Student: The target is cell division protein ZapA from a Bacteroidales bacterium: MKQRITIRIAGKEFELDVDAASEEKIRAAVKRINQRIFEKSSGYPMVPRDEILSMILLEEEVRLVEFETLRDKEKEKLLQQLHTLDERLGEYLIGR

The starting nanobody, numbered sequentially, is: EVQLVESGGGLVQAGGSLRLSCVASGITLDDSLLAWYRQPPGNERDWVATIHDDNTAYADSVKGRFTVSRDNAKNTLYLQMNSLEPEDTATYYCWDQWVEIWGQGTLVTVSS

Structure prediction before any mutation:
């Protein structure tokens, strides 16, 4: 079931149609984005809004790339372990 | 026209207090990300404090002495400055991050 919600990011309002099941997650994400903007805006030197948003976007994309890399490493490690096990089982059965 | 106007500056002795005001017109401050900056004579603007919703942050040099707040009914941002020191001498500016505007500044002079 879709709901029409209004959210605010960096002082700009957006109206979205979202699944009712997703609304809480979307509002949590908005709160997190605005908190990060607050943190980037607190301190010296003063940073323009567009640069703050660009910094946040870069940070999140770096984290996503790192997460995908770790996931791919763990997947490859698991596949290698399964291959090793398959070879050991094959050798055992032949030697029998 | 969107404007921010600071007031409340003046001459005060060390150890004294002042409250600065920043009144907004043409916008409402209640959802704004607002900050105070100061420019000491002959120096660059330094960050003092930021407020958004219930979140506040302060420069280390003013923590415990300065309090940022706002009054949405008066559309006004405040800076309560206590235990003033000569190093606090500066022109104080308010800043609205969302619309990216400055006030014209109010001078605070702290004599020793």
């Amino acid at each position: 079931m879709k709901q029409r919600i209004t959210i605010r990011i960096a002082g700009k309002e957006f109206e979205l149609d979202v699944d009712a099941a997703s609304e809480e997650k979307i509002r949590a994400a908005v709160k997190r984005i605005n908190q990060r903007i607050f943190e980037k805006s607190s301190g010296y030197p003063m940073v323009p809004r567009d640069e703050i948003l660009s910094m946040i976007l870069l940070e999140e994309e770096v984290r996503l790339v790192e997460f995908e890399t770790l996931r791919d490493k763990e997947k490859e490690k698991l596949l290698q372990q399964l291959h090793t096990l398959d070879e050991r089982l094959g050798e055992y059965l032949i030697g029998r | 026209e969107v404007q921010l106007v600071e007031s409340g500056g003046g001459l005060v002795q060390a150890g004294g207090s002042l409250r600065l005001s920043c009144v907004a017109s043409g916008i409402t401050l209640d959802d704004s990300l607002l900050a105070w900056y100061r420019q000491p004579p002959g120096n660059e603007r330094d960050w003092v404090a930021t407020i958004h919703d219930d979140n506040t942050a302060y420069a280390d040099s003013v923590k415990g002495r300065f309090t940022v707040s706002r009054d949405n009914a008066k559309n006004t941002l405040y800076l309560q400055m206590n235990s003033l020191e000569p190093e606090d001498t500066a022109t104080y500016y308010c800043w609205d991050q969302w619309v990216e505007i400055w006030g014209q500044g109010t001078l605070v002079t702290v004599s020793s």

Tutor: All structures and binding outcomes here are computed, not measured.

Student: The first step is H52F/Q97F/W98A. His52 in CDR2 rests on the target's Phe38. In CDR3, Gln97 hydrogen-bonds to the target's Val47 backbone, while Trp98 lies against its Ala10, Gly11 and Ile37 and makes a backbone hydrogen bond to its Arg49. Does this weaken or strengthen binding?

Tutor: Neither; predicted binding is about steady, so we keep the starting design. The pose shifts, and Phe52 adds the target's Asn34. Phe97 settles among the target's Ala10, Ile37, Arg49, Ile52 and Leu53, while Ala98 keeps only Gly11. Gains and losses may cancel.

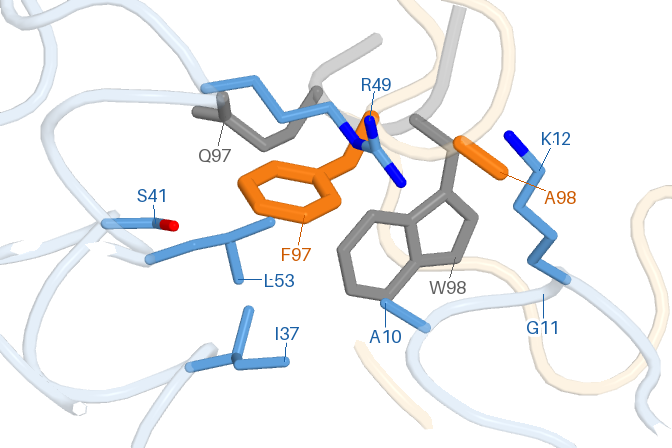
Q97F and W98A near the target's Ala10, Gly11, Ile37 and Arg49, with old side chains gray, new ones orange and target residues blue. Dashes in these pictures mark polar contacts in a single prediction; some don't hold up in repeat predictions, and the text doesn't count them.

Student: Next is D31T/L33W, in CDR1. Asp31 forms a salt bridge with the target's Arg8, and Leu33 sits against its Ile37, Phe38 and Ser41. Should I expect a boost?

Tutor: No, expect a large decline, with no reliable binding mode predicted. Threonine cannot form the salt bridge, and tryptophan may crowd the helix; either could be responsible.

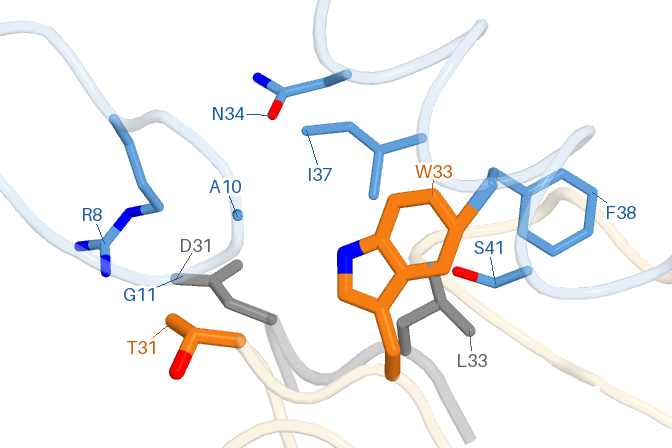
L33W and D31T with the target's Arg8, Ile37, Phe38 and Ser41.

Student: In Q97F/E100D, both original CDR3 residues hydrogen-bond to the target's backbone, Gln97 at Val47 and Glu100 at Arg49. What is the consequence?

Tutor: Improvement, as predicted, and this becomes the working design. Phe97 nestles against the target's Ala10, Ile37, Arg49 and Leu53, while Asp100 only grazes Arg49. The pose shifts, adding hydrogen bonds from binder Asp31 and Tyr37 to the target's Gly11 and Pro45 backbones. Covering a largely hydrophobic patch with a ring plausibly helps, though neither substitution is tested alone.

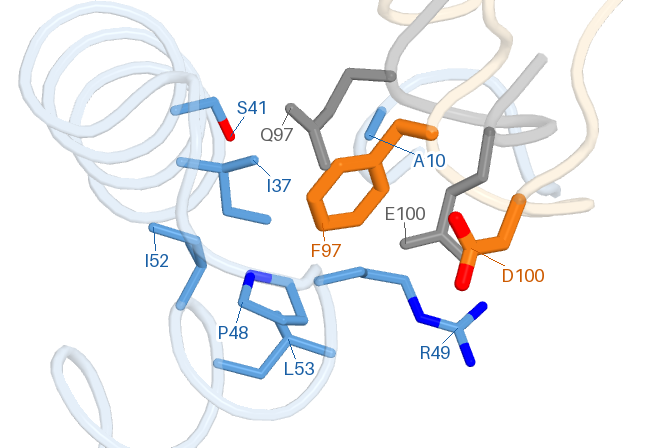
Q97F and E100D with the target's Ala10, Ile37, Arg49 and Leu53.

Student: Now L33I/N55R/W98F. Leu33 touches the target's Ile37, Phe38 and Ser41; Asn55 in CDR2 hydrogen-bonds to its Gln35 and touches Phe38; Trp98 now lies along its Ile9, Ala10 and Lys12, hydrogen-bonding to the first two backbones. Weaker or stronger?

Tutor: Neither; the prediction hardly moves, and the working design stays. Ile33 meets the target's Ala10 and Ile37, and Arg55 pairs with its Glu39. Phe98 loses the hydrogen bonds to the target's strand edge, and binder Asp31 loses its salt bridge, perhaps offsetting the new one.

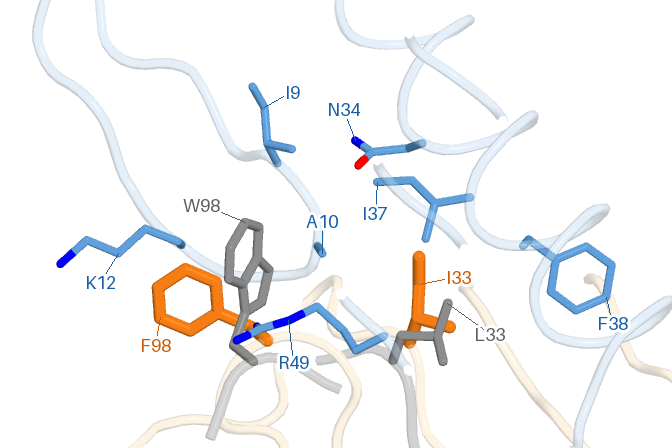
W98F and L33I with the target's Ile9, Ala10, Lys12 and Ile37.

Student: Consider S32D/F97H. Ser32 in CDR1 brushes the target's Ala10 and Gly11, and Phe97 covers its Ala10, Ile37, Arg49 and Leu53. Is a boost likely?

Tutor: No, a steep decline is predicted, without a dependable pose. Histidine is more polar and may suit that patch poorly, while Asp32 could put an unpaired charge beside the loop.

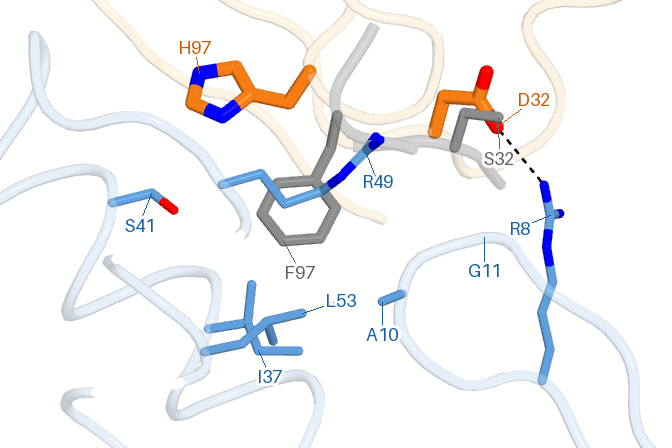
F97H and S32D with the target's Ala10, Gly11, Ile37 and Leu53.

Student: T50N/A57P changes CDR2, where Thr50 leans on the target's Phe38 and Ala57 skims its Phe38 and Ser42. One word?

Tutor: Decline, predicted to be severe, with no convincing complex. Asparagine offers the ring a more polar neighbor, and proline may distort the binder's backbone.

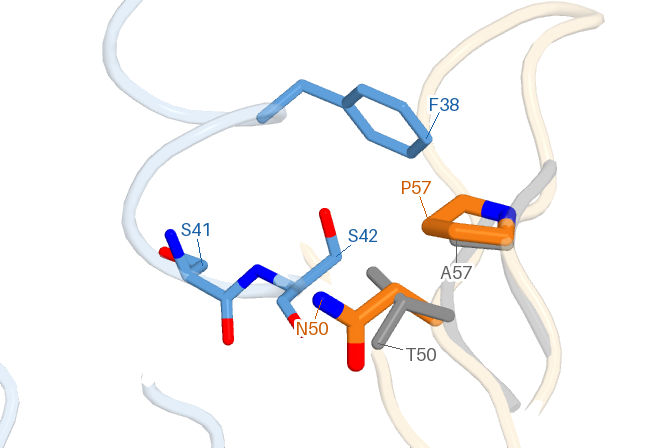
T50N and A57P overlaid on the earlier pose, with the target's Phe38, Ser41 and Ser42.

Student: What about S32R/L33M/T56I? Ser32 lightly contacts the target's Ala10 and Gly11, Leu33 meets its Ile37, Phe38 and Ser41, and Thr56 in CDR2 grazes Phe38. Does binding weaken or strengthen?

Tutor: Neither; it is modelled as roughly steady, so nothing carries forward. Arg32 rests on the target's Gly11, Met33 keeps Ile37 and Phe38 and adds a backbone hydrogen bond with Ala10, and Ile56 stays peripheral. Binder Asp31 and Asn55 each lose a hydrogen bond. Methionine seems a workable hydrophobic stand-in for leucine.

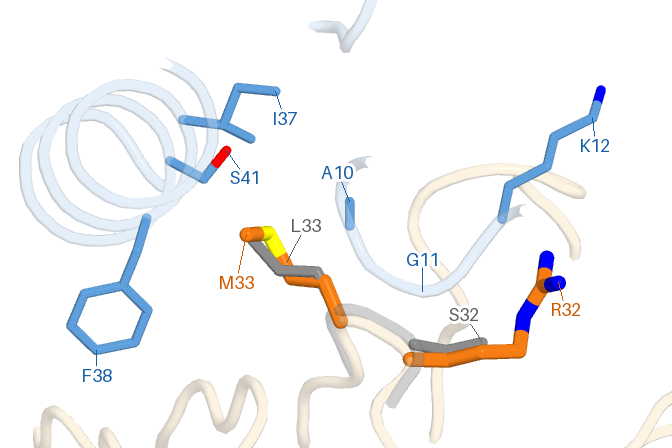
L33M and S32R with the target's Ala10, Gly11, Ile37 and Phe38.

Student: Take L33P/T56D/F97W. Leu33 and Phe97 both press on the target's Ile37, and Thr56 is just within reach of its Phe38. Should I expect a boost?

Tutor: No, expect a major decline; the prediction finds no trustworthy pose. Proline removes a backbone hydrogen-bond donor, aspartate adds charge, and tryptophan may be too large. Their effects cannot be separated.

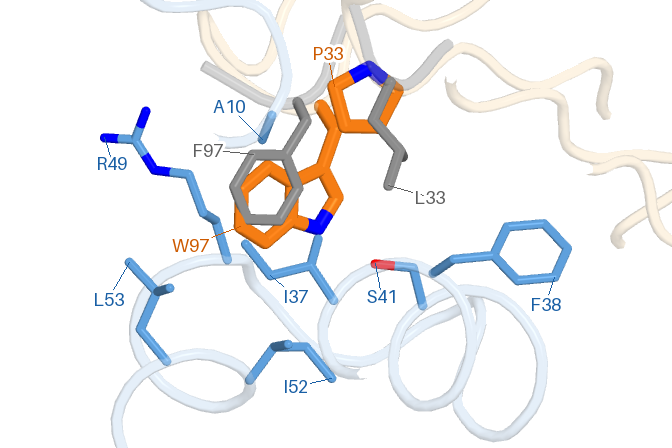
F97W and L33P with the target's Ile37, Phe38, Arg49 and Leu53.

Student: N55H/F97L replaces Asn55, hydrogen-bonded to the target's Gln35, and Phe97, seated against its Ile37 and Leu53. In a word?

Tutor: Decline, and a large one in the prediction, which gives no credible placement. Leucine is hydrophobic but may not fill the space as a flat ring does. His55 could also contribute, although arginine there was tolerated.

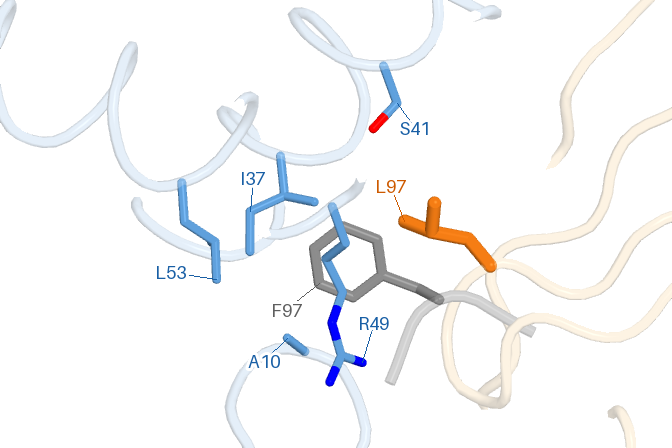
F97L with the target's Ala10, Ile37, Arg49 and Leu53.

Student: S32T/D100L alters two light contacts: Ser32 with the target's Ala10 and Gly11, and Asp100 with its Arg49. Weaker or stronger?

Tutor: Much weaker, by prediction, with no settled pose. The contacts do not explain this well. Losing a negative charge near the target's Arg49 is one possibility.

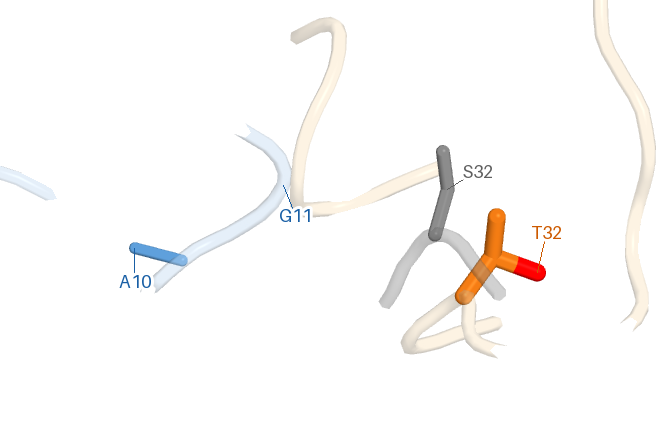
S32T with the target's Ala10 and Gly11.

Student: Next comes D31T/H52N/A57Y. Asp31 pairs with the target's Arg8 and bonds backbone to backbone with its Gly11, His52 now touches its Asn34, and Ala57 skims its Phe38 and Ser42. Should binding get a boost?

Tutor: No, a sharp decline is expected, and no pose is reliable. Threonine again removes the charge facing the target's Arg8, but shrinking residue 52 or crowding the helix with Tyr57 may matter too.

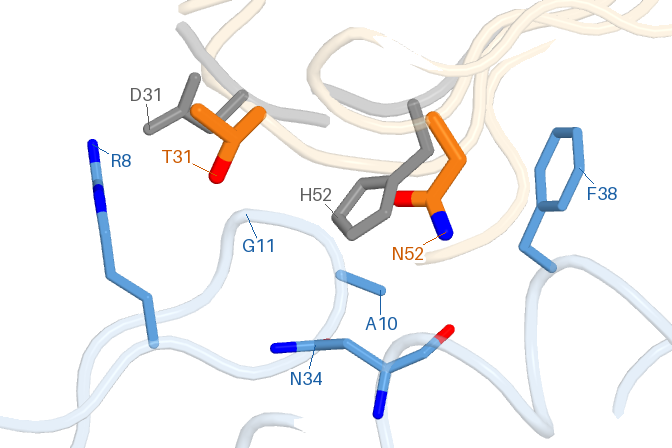
H52N and D31T overlaid on the earlier pose, with the target's Arg8, Gly11, Asn34 and Phe38.

Student: With L33G/F97V, Leu33 starts against the target's Ile37, Phe38 and Ser41, and Phe97 against its Ala10, Ile37, Arg49 and Leu53. Your one word?

Tutor: Decline. The predicted loss is large, leaving no clear binding mode. Both side chains shrink, probably uncovering the hydrophobic surface around the target's Ile37.

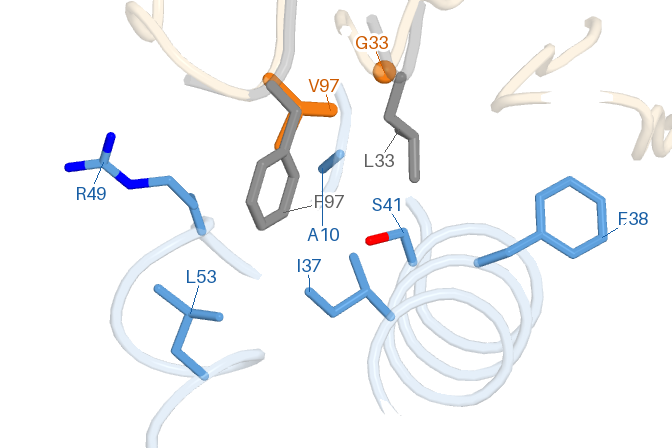
F97V and L33G overlaid on the earlier pose, with the target's Ile37, Phe38 and Leu53.

Student: D31Y/L33G changes Asp31, the partner of the target's Arg8, and Leu33, which lies on the helix at its Ile37 and Phe38. Does that weaken or strengthen binding?

Tutor: It greatly weakens predicted binding, and the complex is unresolved. Tyrosine lacks the charge and glycine lacks a side chain, so CDR1 likely loses both footholds.

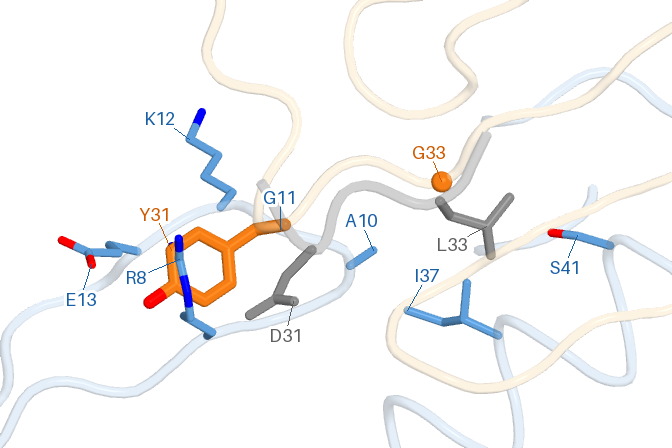
L33G and D31Y overlaid on the earlier pose, with the target's Arg8, Gly11, Ile37 and Ser41.

Student: Then S32N/A57Y/F97W. Ser32 brushes the target's Ala10 and Gly11, Ala57 its Phe38 and Ser42, and Phe97 covers the patch around its Ile37. Should I expect a boost?

Tutor: No, expect a heavy decline, with no dependable structure predicted. All three grow, so crowding is plausible. Tyr57 and Trp97 each appeared in an earlier loss, but neither alone.

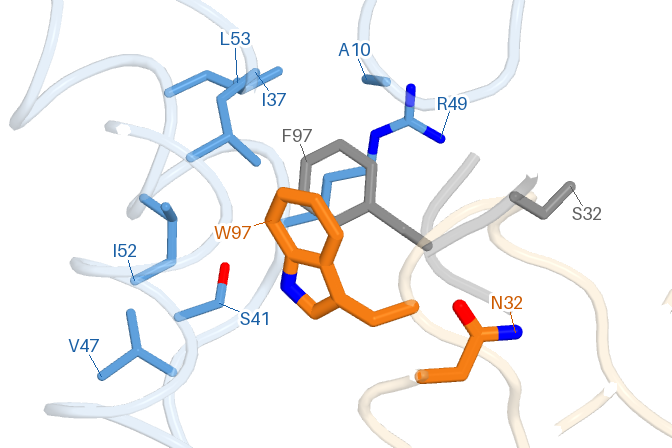
F97W and S32N with the target's Ala10, Ile37, Arg49 and Leu53.

Student: Now D31E/W98A/V99S. Asp31 holds the target's Arg8 and Gly11, Trp98 contacts its Ile9, Ala10, Lys12 and Arg49, and Val99 in CDR3 has no lasting contact. A verdict on the consequence?

Tutor: Improvement, in the prediction, making this the working design. Glu31 keeps both interactions and also packs against the target's Arg8. Ala98 retains Ala10 and the backbone hydrogen bond to Arg49, which Ser99 grazes. Binder Phe97 gains the target's Ser41 and Ile52, and Trp95 gains Arg49, though Asn55 loses its hydrogen bond. A slimmer CDR3 may seat better, but the credit belongs to the set.

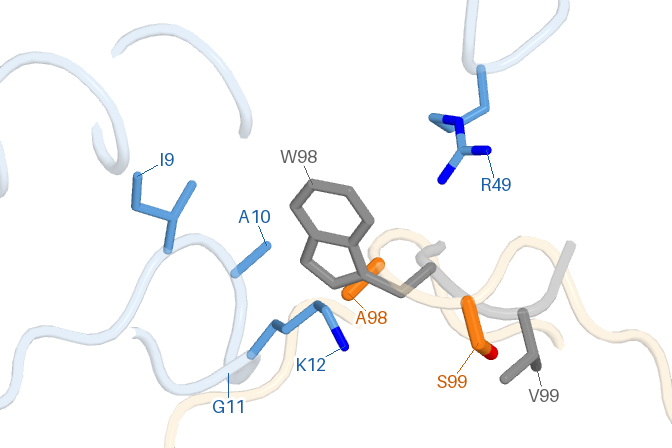
W98A and V99S with the target's Ile9, Ala10, Lys12 and Arg49.

Student: In W95Y/F97D, Trp95 of CDR3 rests on the target's Arg49, and Phe97 contacts its Ile37, Ser41, Arg49, Ile52 and Leu53. Weaker or stronger?

Tutor: Far weaker, as modelled, with no credible pose. Despite the nearby arginine, burying aspartate among hydrophobic side chains is probably costly, and Tyr95 offers a smaller ring.

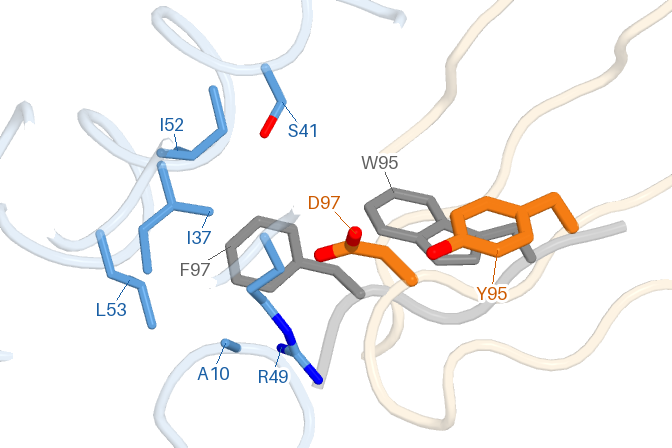
F97D and W95Y with the target's Ile37, Arg49, Ile52 and Leu53.

Student: Which design comes out best?

Tutor: The one carrying D31E/Q97F/W98A/V99S/E100D. It is predicted to bind far better than the start, with moderate confidence in its interface: EVQLVESGGGLVQAGGSLRLSCVASGITLDESLLAWYRQPPGNERDWVATIHDDNTAYADSVKGRFTVSRDNAKNTLYLQMNSLEPEDTATYYCWDFASDIWGQGTLVTVSS

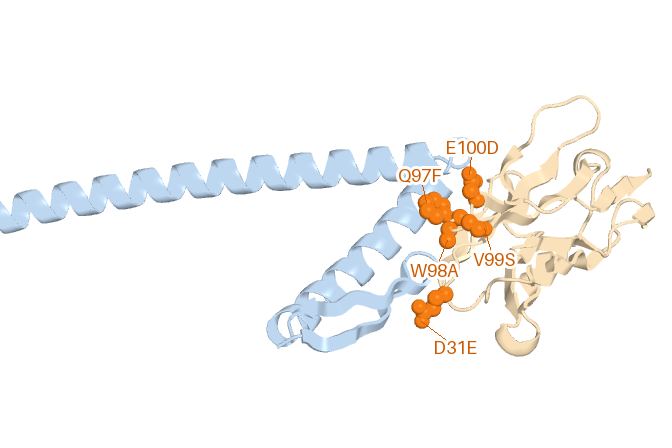
The final complex, with the target pale blue, the binder pale orange and side chains that differ from the start as orange spheres.

Student: What does this target want from a binder?

Tutor: The predictions favor phenylalanine at binder position 97, against the target's Ile37, Arg49, Ile52 and Leu53, and a medium-sized hydrophobic residue at 33, by its Ile37. They favor an acid at 31 facing the target's Arg8. Binder Thr50 and Asn55 cover the target's Phe38, framework Tyr37 and Trp47 hold its Pro45 region, and Trp95 and Asp100 flank its Arg49. Position 98 can be small, with its backbone bonding to that arginine.

They disfavor replacing Phe97, putting glycine, proline or tryptophan at 33, removing the charge at 31 or 100, and placing proline or tyrosine at 57. Each of those losses involves several substitutions together, so the individual warnings remain inferences.